# Mutations in a minibinder against a YesN/AraC family response regulator

The target is a YesN/AraC family two-component response regulator from Moryella indoligenes.

Target sequence: MYHMMKLDVIDYLLKPFHREDLEMSIQKARLKLHFLNREEEKQLLLSERELGVKNSLVREAVSYVREHYAEEISSVRMAEHLNISAAYFCRIFKKETGYTFSQYLVNYRIHIAAGMLANFDLRISEVAAQVGIVDSNYFSQLFKRIMGVTPTEYQNEKGHLF

Starting binder sequence: MPRNRLTGPRVVRIRDARTGEERPINLHPHRDAIILMYPQAESGGAPDFAMVSSVEEARAFLERIRSSFPYDEESAERFLEVVREAFA

Here is the predicted structure of the unmutated complex.
């Protein structure tokens, strides 16, 4: 009599699976691993206090992004708002957060967009507009670069995986 | 005429009753409804979202987040008034 662990496990795993089912399961696992590997990007959803940012100007900039991400903002305008030079702002912002201001803003927009896609059946172009990214094709490229999958894939799989 | 008079994204700040800190709720107009988003301020959790078409639904959203965001009632009523005006 063969060991149950060797033969029965293999037979059990193979009987209910078609090639397509196995490929689907691998793709779902890849998406989950990609999402987990993006854990550092989730820090962009944290408040300035949770990020441990000590510089009050950088804290104000982070707070401003969280309130106004859907509007057009830039590092130059942010520096003007804070009454400091753009060069100084860019240096302290990157030092304190690890991101350029534009990187921070885009990543924040994409993570808010991901949340909208996971919670609602929205058109990709509508989500892009909601987070302040005018060009929906550009939005899809940014989303894929940051999240690892297209917005459509994320919307479909997120509804099934989460 | 549109049933939702909110013309663009807006933020309303609501005060934490324990700490006095103001925290944002983002309002995104979407057709006849408003998408509400509360960014989790004290955790790494995902933001809270709701799509609302009435003040009553916005109030339900506030009740849902109350355990993690114990907002003061005066600022909550100001938020609800903004929603009410949008659907007037």
């Amino acid at each position: 009599m063969y060991h149950m662990m060797k033969l029965d496990v293999i037979d059990y795993l193979l009987k209910p699976f078609h090639r397509e089912d196995l490929e689907m399961s691998i793709q779902k696992a890849r998406l989950k691993l990609h999402f987990l590997n993006r854990e550092e990007e989730k820090q962009l959803l944290l408040s300035e206090r949770e990020l441990g940012v000590k510089n009050s100007l950088v804290r104000e900039a982070v707070s401003y992004v969280r309130e106004h991400y859907a509007e057009e903002i830039s590092s130059v305008r942010m520096a003007e708002h804070l009454n400091i030079s753009a060069a100084y702002f860019c240096r302290i912002f990157k030092k304190e957060t690890g991101y350029t201001f534009s990187q921070y803003l885009v990543n924040y927009r994409i993570h808010i967009a991901a949340g909208m896609l996971a919670n609602f059946d929205l058109r990709i172009s509508e989500v892009a507009a909601q987070v302040g990214i005018v060009d929906s094709n550009y939005f899809s490229q940014l989303f894929k670069r940051i999240m690892g999958v297209t917005p459509t894939e994320y919307q479909n799989e997120k509804g099934h995986l989460f | 005429m549109p049933r939702n008079r909110l013309t663009g994204p807006r933020v309303v700040r609501i005060r934490d009753a324990r700490t006095g800190e103001e925290r944002p709720i983002n309002l995104h107009p979407h057709r006849d409804a408003i998408i509400l988003m509360y960014p989790q301020a004290e955790s790494g959790g995902a933001p809270d979202f709701a799509m609302v078409s009435s003040v009553e639904e916005a109030r339900a959203f506030l009740e849902r987040i109350r355990s993690s965001f114990p907002y003061d009632e005066e600022s909550a009523e100001r938020f609800l008034e903004v929603v009410r005006e949008a659907f007037a």

All structures and binding effects described here are computed, and none has been measured.

Design 1. Pro24Leu replaces a proline in the binder's second strand that rests against target Glu67. The design underperforms the starting binder in silico. Leu24 lies against target Arg66 instead, and the binder shifts. Binder Asn26 trades its hydrogen bond to the Glu67 backbone for one to target Tyr69, and binder His28 loses its bond to the backbone of target Gln130. The larger side chain probably displaces the strand in this setting.

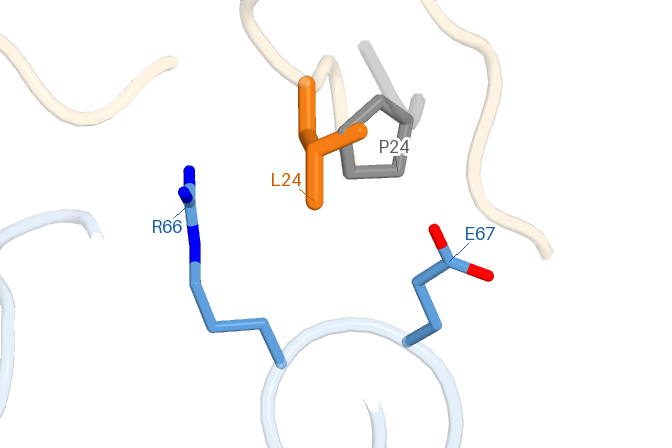
Pro24Leu beside target Arg66 and Glu67, with the old side chain in gray, the new one in orange and target residues in blue. Each close-up shows one of several predicted models, with close polar atoms joined by dashes; the text follows the consensus of the predictions, so the two can differ.

Design 2. Arg10Glu, Asn26His and Met37Gln are applied together to the starting binder. Arg10, in the first strand, has no stable contact with the target. Asn26 bonds to the Glu67 backbone and touches Tyr69, while Met37, in the third strand, packs against target Tyr69 and Ile112. The predicted effect is strongly negative. No reliable binding arrangement emerges, and the loss cannot be assigned to any one mutation.

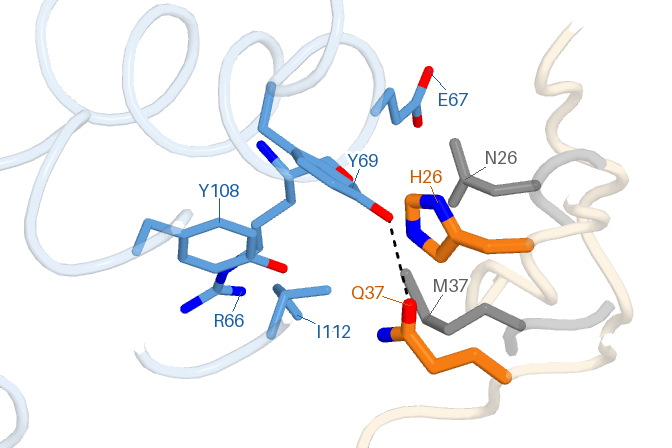
Asn26His and Met37Gln with target Arg66, Glu67, Tyr69, Tyr108 and Ile112.

Design 3. Asn26His is combined with Pro29Tyr and Arg31Asp. Besides the Asn26 contacts with Glu67 and Tyr69, this involves Pro29, whose backbone bonds to Gln130 from the second strand, and the loop residue Arg31, which forms a salt bridge with target Glu126 close to the like-charged target Arg123. The design scores below the running best. His26 bonds to the Arg66 backbone and lies against Glu67 and Tyr69, Tyr29 only grazes Gln130, and Asp31 finds no lasting partner. Loss of the salt bridge is a plausible cause, although it is not tested separately.

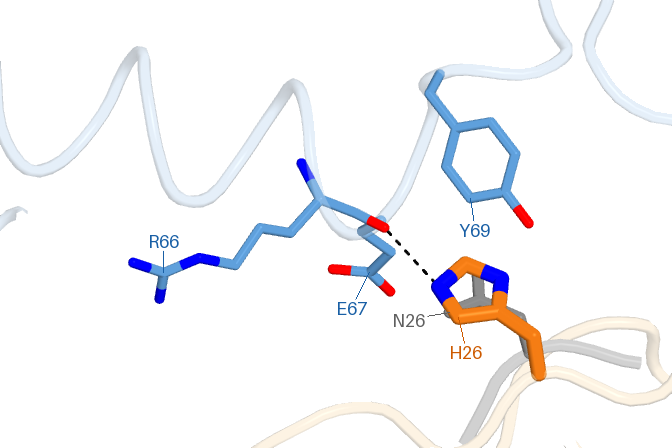
Asn26His with target Arg66, Glu67 and Tyr69.

Design 4. Arg13Gln removes a first-strand arginine that forms a salt bridge with Glu67. Glu42Lys reverses the charge of a binder loop residue whose backbone bonds to target Glu50. The pair is predicted to destabilize the complex severely, and the binder's placement becomes uncertain. Glutamine cannot supply the positive charge that complements Glu67, which may explain part of the loss, but Lys42 could also contribute.

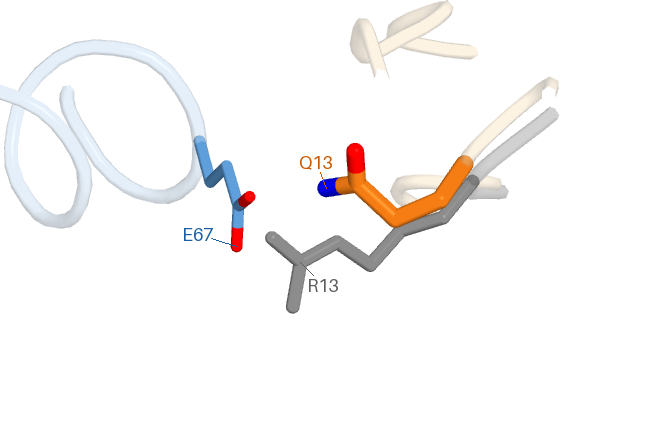
Arg13Gln beside target Glu67, overlaid on the pose of the running best.

Design 5. Arg13Asn alone replaces the salt-bridge partner of Glu67 with a short, neutral side chain. The predicted effect is negative. Asn13 hardly reaches Glu67, and Asn26 loses its bond to that residue's backbone, although the backbone of binder Pro39 gains one to Arg66. With design 4, this suggests that position 13 benefits from the length and charge of arginine.

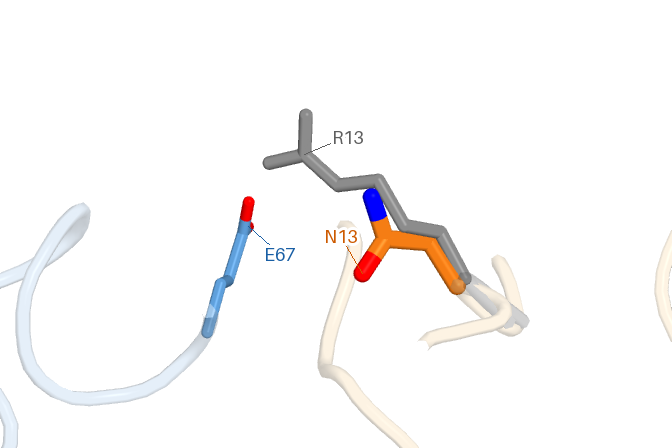
Arg13Asn beside target Glu67.

Design 6. Ile35Tyr and Pro39Leu alter the third strand, and Ala50Lys the fourth. Ile35 packs against target Phe120, whereas Pro39 only brushes target Tyr108 and Ala50 only brushes Phe120. This combination scores far below the running best and yields no dependable model of the complex. A bulky tyrosine or a charged lysine may fit poorly beside the nonpolar Phe120, but the three effects cannot be separated.

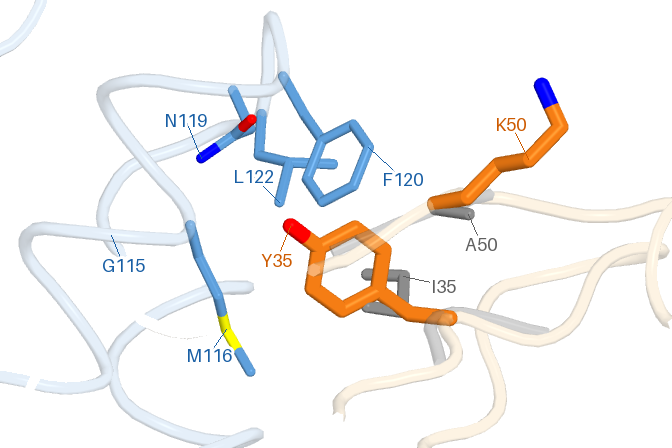
Ile35Tyr and Ala50Lys near target Met116, Phe120 and Leu122, overlaid on the pose of the running best.

Design 7. His28Ser, Pro29Ser and His30Pro change consecutive residues of the second strand. His28 hydrogen-bonds to Tyr69 and Gln130 and packs against both, as well as target Met116. The Pro29 backbone bonds to Gln130, and His30 touches target Leu122. The design underperforms by a wide margin in silico, with no well-defined binding mode. Serine is probably too short to bridge the partners of His28, and a proline at position 30 may distort the strand.

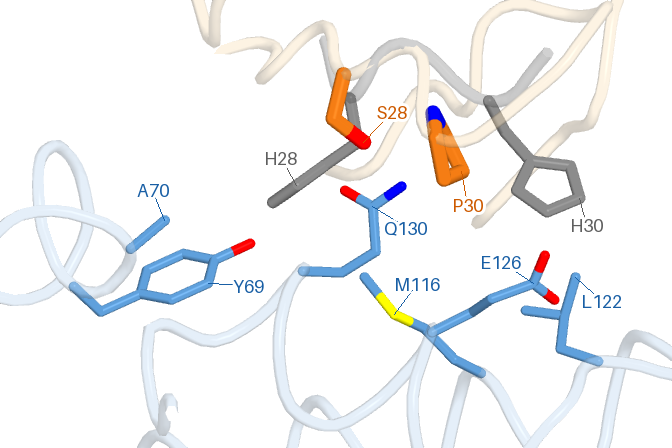
His28Ser and His30Pro near target Tyr69, Met116, Leu122 and Gln130, overlaid on the pose of the running best.

Design 8. Asn26His is paired with His28Phe, changing the residue that bonds to the Glu67 backbone and the one that links Tyr69 to Gln130. A large destabilization of the complex is predicted, and the binder is not placed with confidence. Phenylalanine keeps an aromatic ring but lacks the hydrogen-bonding nitrogens of histidine. It is the likelier cause, since His26 is compatible with a defined interface in design 3.

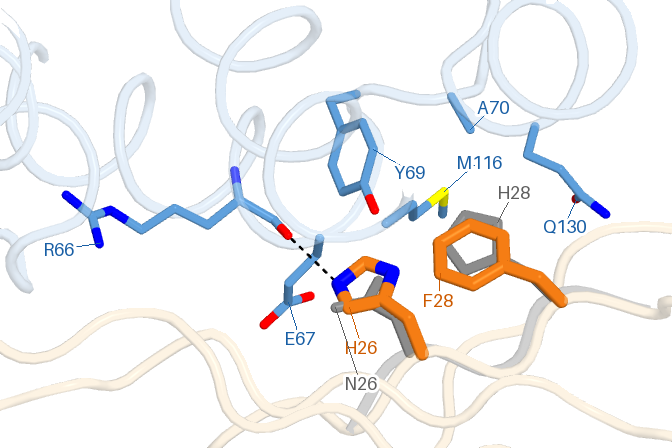
His28Phe and Asn26His with target Arg66, Glu67, Tyr69, Met116 and Gln130.

Design 9. Pro29Phe and His30Gly replace the residues that meet Gln130 through the backbone and Leu122 through the side chain. The predicted effect is negative and large, leaving no trustworthy contacts to examine. Glycine removes the packing surface at position 30 and may loosen the strand, though a contribution from Phe29 is not excluded.

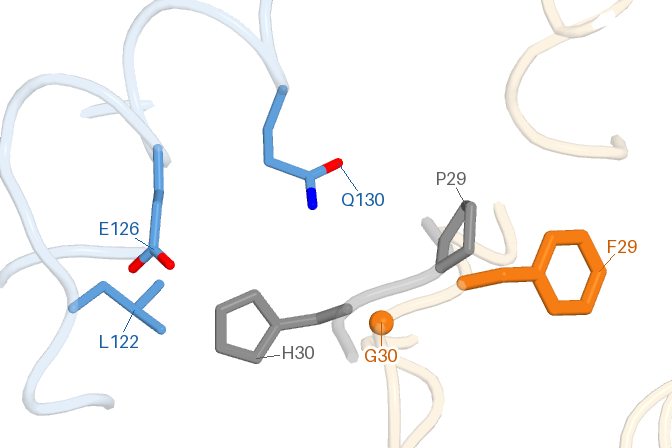
His30Gly and Pro29Phe near target Leu122, Glu126 and Gln130, overlaid on the pose of the running best.

Design 10. Pro24Met puts a long, flexible side chain in place of the proline that touches Glu67. It scores below the running best, which is still the starting binder. Met24 reaches both Arg66 and Glu67. As in design 1, however, Asn26 exchanges its Glu67 backbone bond for one to Tyr69, and Met37 loses contact with Tyr69. Enlarging position 24 appears to unsettle these two neighbors.

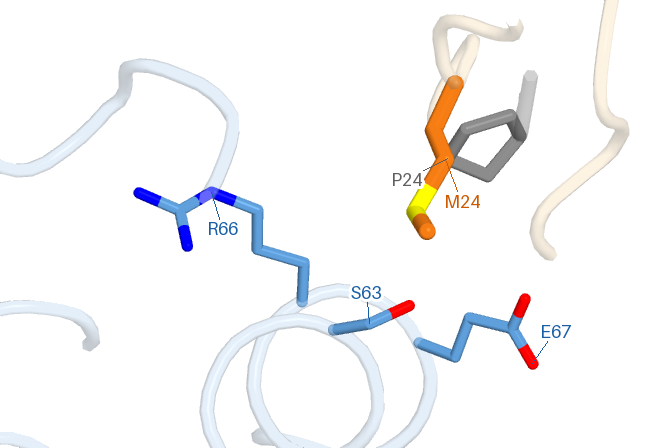
Pro24Met with target Ser63, Arg66 and Glu67.

Design 11. His28Tyr alone exchanges the histidine lying among Tyr69, Met116 and Gln130 for a larger polar ring. In silico, the variant underperforms heavily and has no convincing bound arrangement. This isolates the importance of His28, as designs 7 and 8 could not. The site probably needs the compact size and hydrogen-bond geometry of histidine, which the distant hydroxyl of tyrosine cannot reproduce.

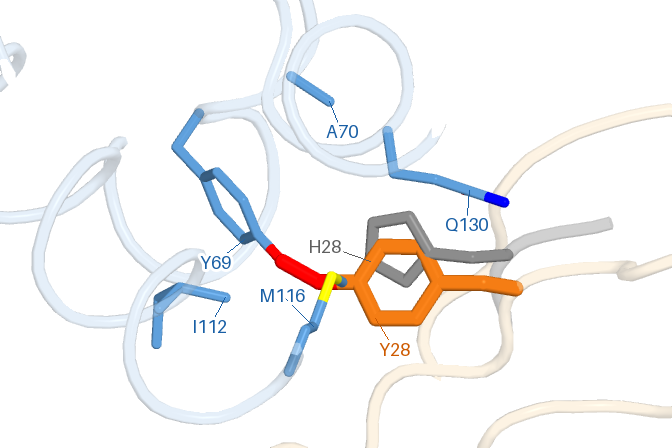
His28Tyr with target Tyr69, Ala70, Ile112, Met116 and Gln130.

Design 12. Pro29Tyr alone changes the residue whose backbone bonds to Gln130. The mutation is predicted to stabilize the complex, and this design becomes the running best. Tyr29 keeps the backbone bond and adds no contact, while binder Pro9 leaves target Ala70 and binder Glu42 loses its bond to Glu50. The contacts do not explain the gain. The result does suggest that the loss in design 3 arises from Arg31Asp, Asn26His or their combination.

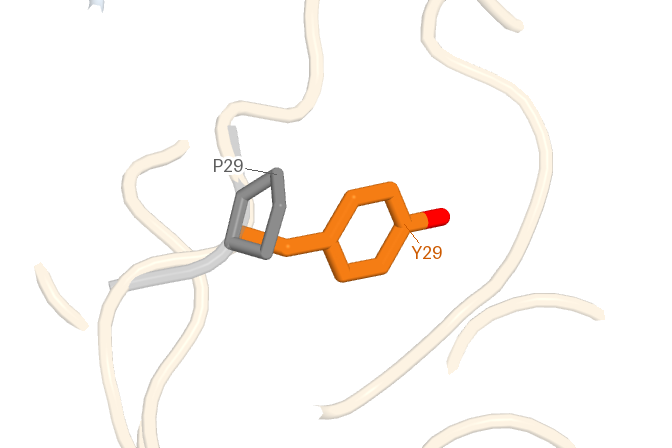
Pro29Tyr, with no target residue close enough to be drawn.

Design 13. Pro24Leu, Asn26His and Met37Gln are added to the Tyr29 binder. In that complex, Pro24 touches Glu67, Asn26 bonds to the backbones of Arg66 and Glu67 and rests on Tyr69, and Met37 packs against Tyr69 and Ile112. The design outperforms the running best in silico, and all three mutations are carried forward. The binder shifts, but the new residues keep those contacts, and the amide of Gln37 adds a hydrogen bond to Tyr69. Ile35 also reaches Leu122, while His28 gives up its packing against Tyr69 and its bond to the Gln130 backbone. The Gln37 bond may help, but no mutation can be credited alone. Each also appears in designs that score below the starting binder, so their value probably depends on the surrounding sequence.

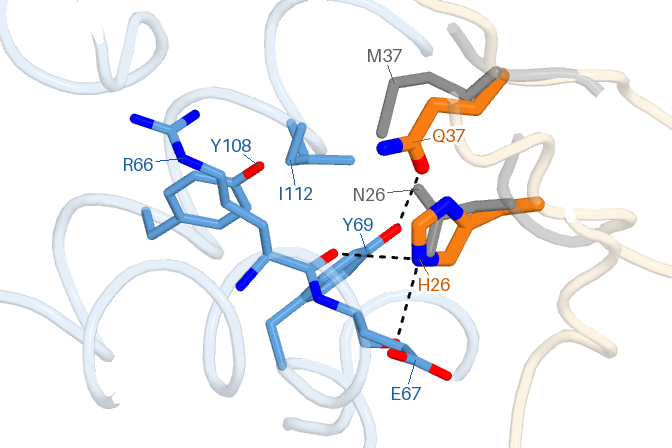
Asn26His and Met37Gln with target Arg66, Glu67, Tyr69, Tyr108 and Ile112.

Design 14. His30Ile replaces the histidine that rests on Leu122, and Ala50Gln lengthens a residue that just skims Phe120. The predicted effect is positive, and the running best now includes both mutations. Ile30 packs against Glu126 and Gln130, and Arg31 adds packing against Glu126, while Gln50 remains marginal to the interface. Isoleucine suits a strand and may cover the nonpolar stems of these two target side chains, although Gln50 could contribute indirectly.

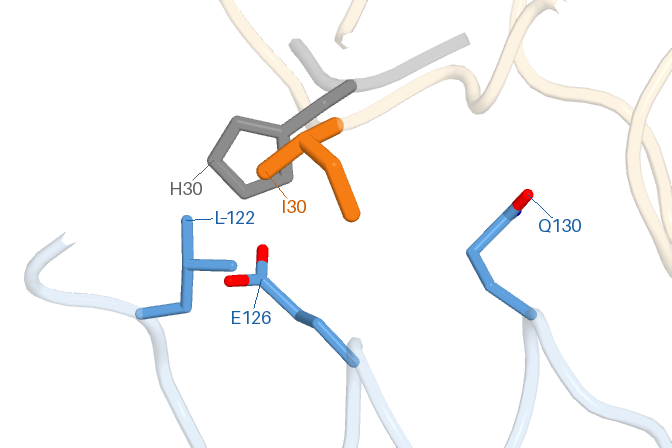
His30Ile with target Leu122, Glu126 and Gln130.

Design 15. His26Gln replaces the ring that bonds to the Arg66 and Glu67 backbones and rests on Tyr69. Ile30Val shortens the side chain lying against Glu126 and Gln130. The design scores below the running best, and neither mutation is kept. Gln26 retains only the Arg66 bond, Val30 touches Leu122 instead, and Gln37 no longer packs against Tyr69. Reduced packing at either site could account for the decline.

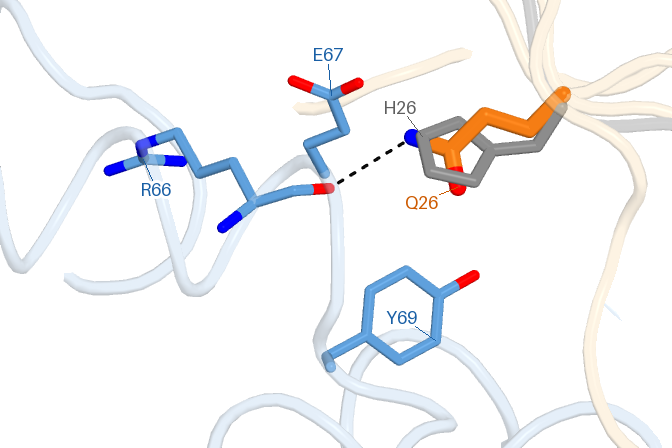
His26Gln with target Arg66, Glu67 and Tyr69.

Design 14 is the best overall. It carries Pro24Leu, Asn26His, Pro29Tyr, His30Ile, Met37Gln and Ala50Gln, scores far above the starting binder, and has a confidently predicted interface.

Final binder sequence: MPRNRLTGPRVVRIRDARTGEERLIHLHYIRDAIILQYPQAESGGAPDFQMVSSVEEARAFLERIRSSFPYDEESAERFLEVVREAFA

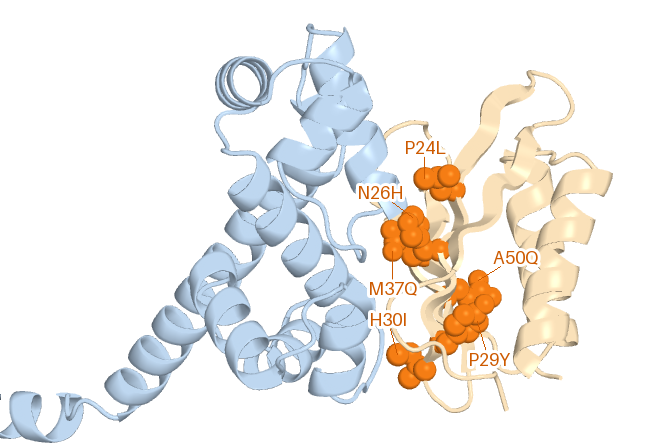
The final complex, with the target in pale blue, the binder in pale orange and side chains that differ from the start as orange spheres.

Against this target, the predictions favor a binder whose second strand runs from target Arg66 and Glu67 past Tyr69 to Gln130. The best-supported requirements are a compact, hydrogen-bonding histidine at binder position 28, between Tyr69 and Gln130, and a long, positive side chain at position 13, facing Glu67. Tyrosine is preferred to proline at position 29, although its contact is through the backbone. Leu24, His26 and Gln37 are favored as a set around Glu67 and Tyr69. Branched, nonpolar Ile30 and positive Arg31 beside Glu126 also appear suitable, though neither is tested alone.

The modelled interface also places nonpolar binder residues Ile35, Phe49 and Met51 over the patch formed by target Ile112, Met116, Phe120 and Leu122, with binder residues 44, 46 and 47 meeting target Leu46 to Glu48. The predictions argue against replacing His28, neutralizing Arg13 or enlarging position 24 on its own. On evidence from combined mutations only, they also disfavor glycine or proline at position 30, an acid at position 31, and tyrosine at position 35 with lysine at position 50.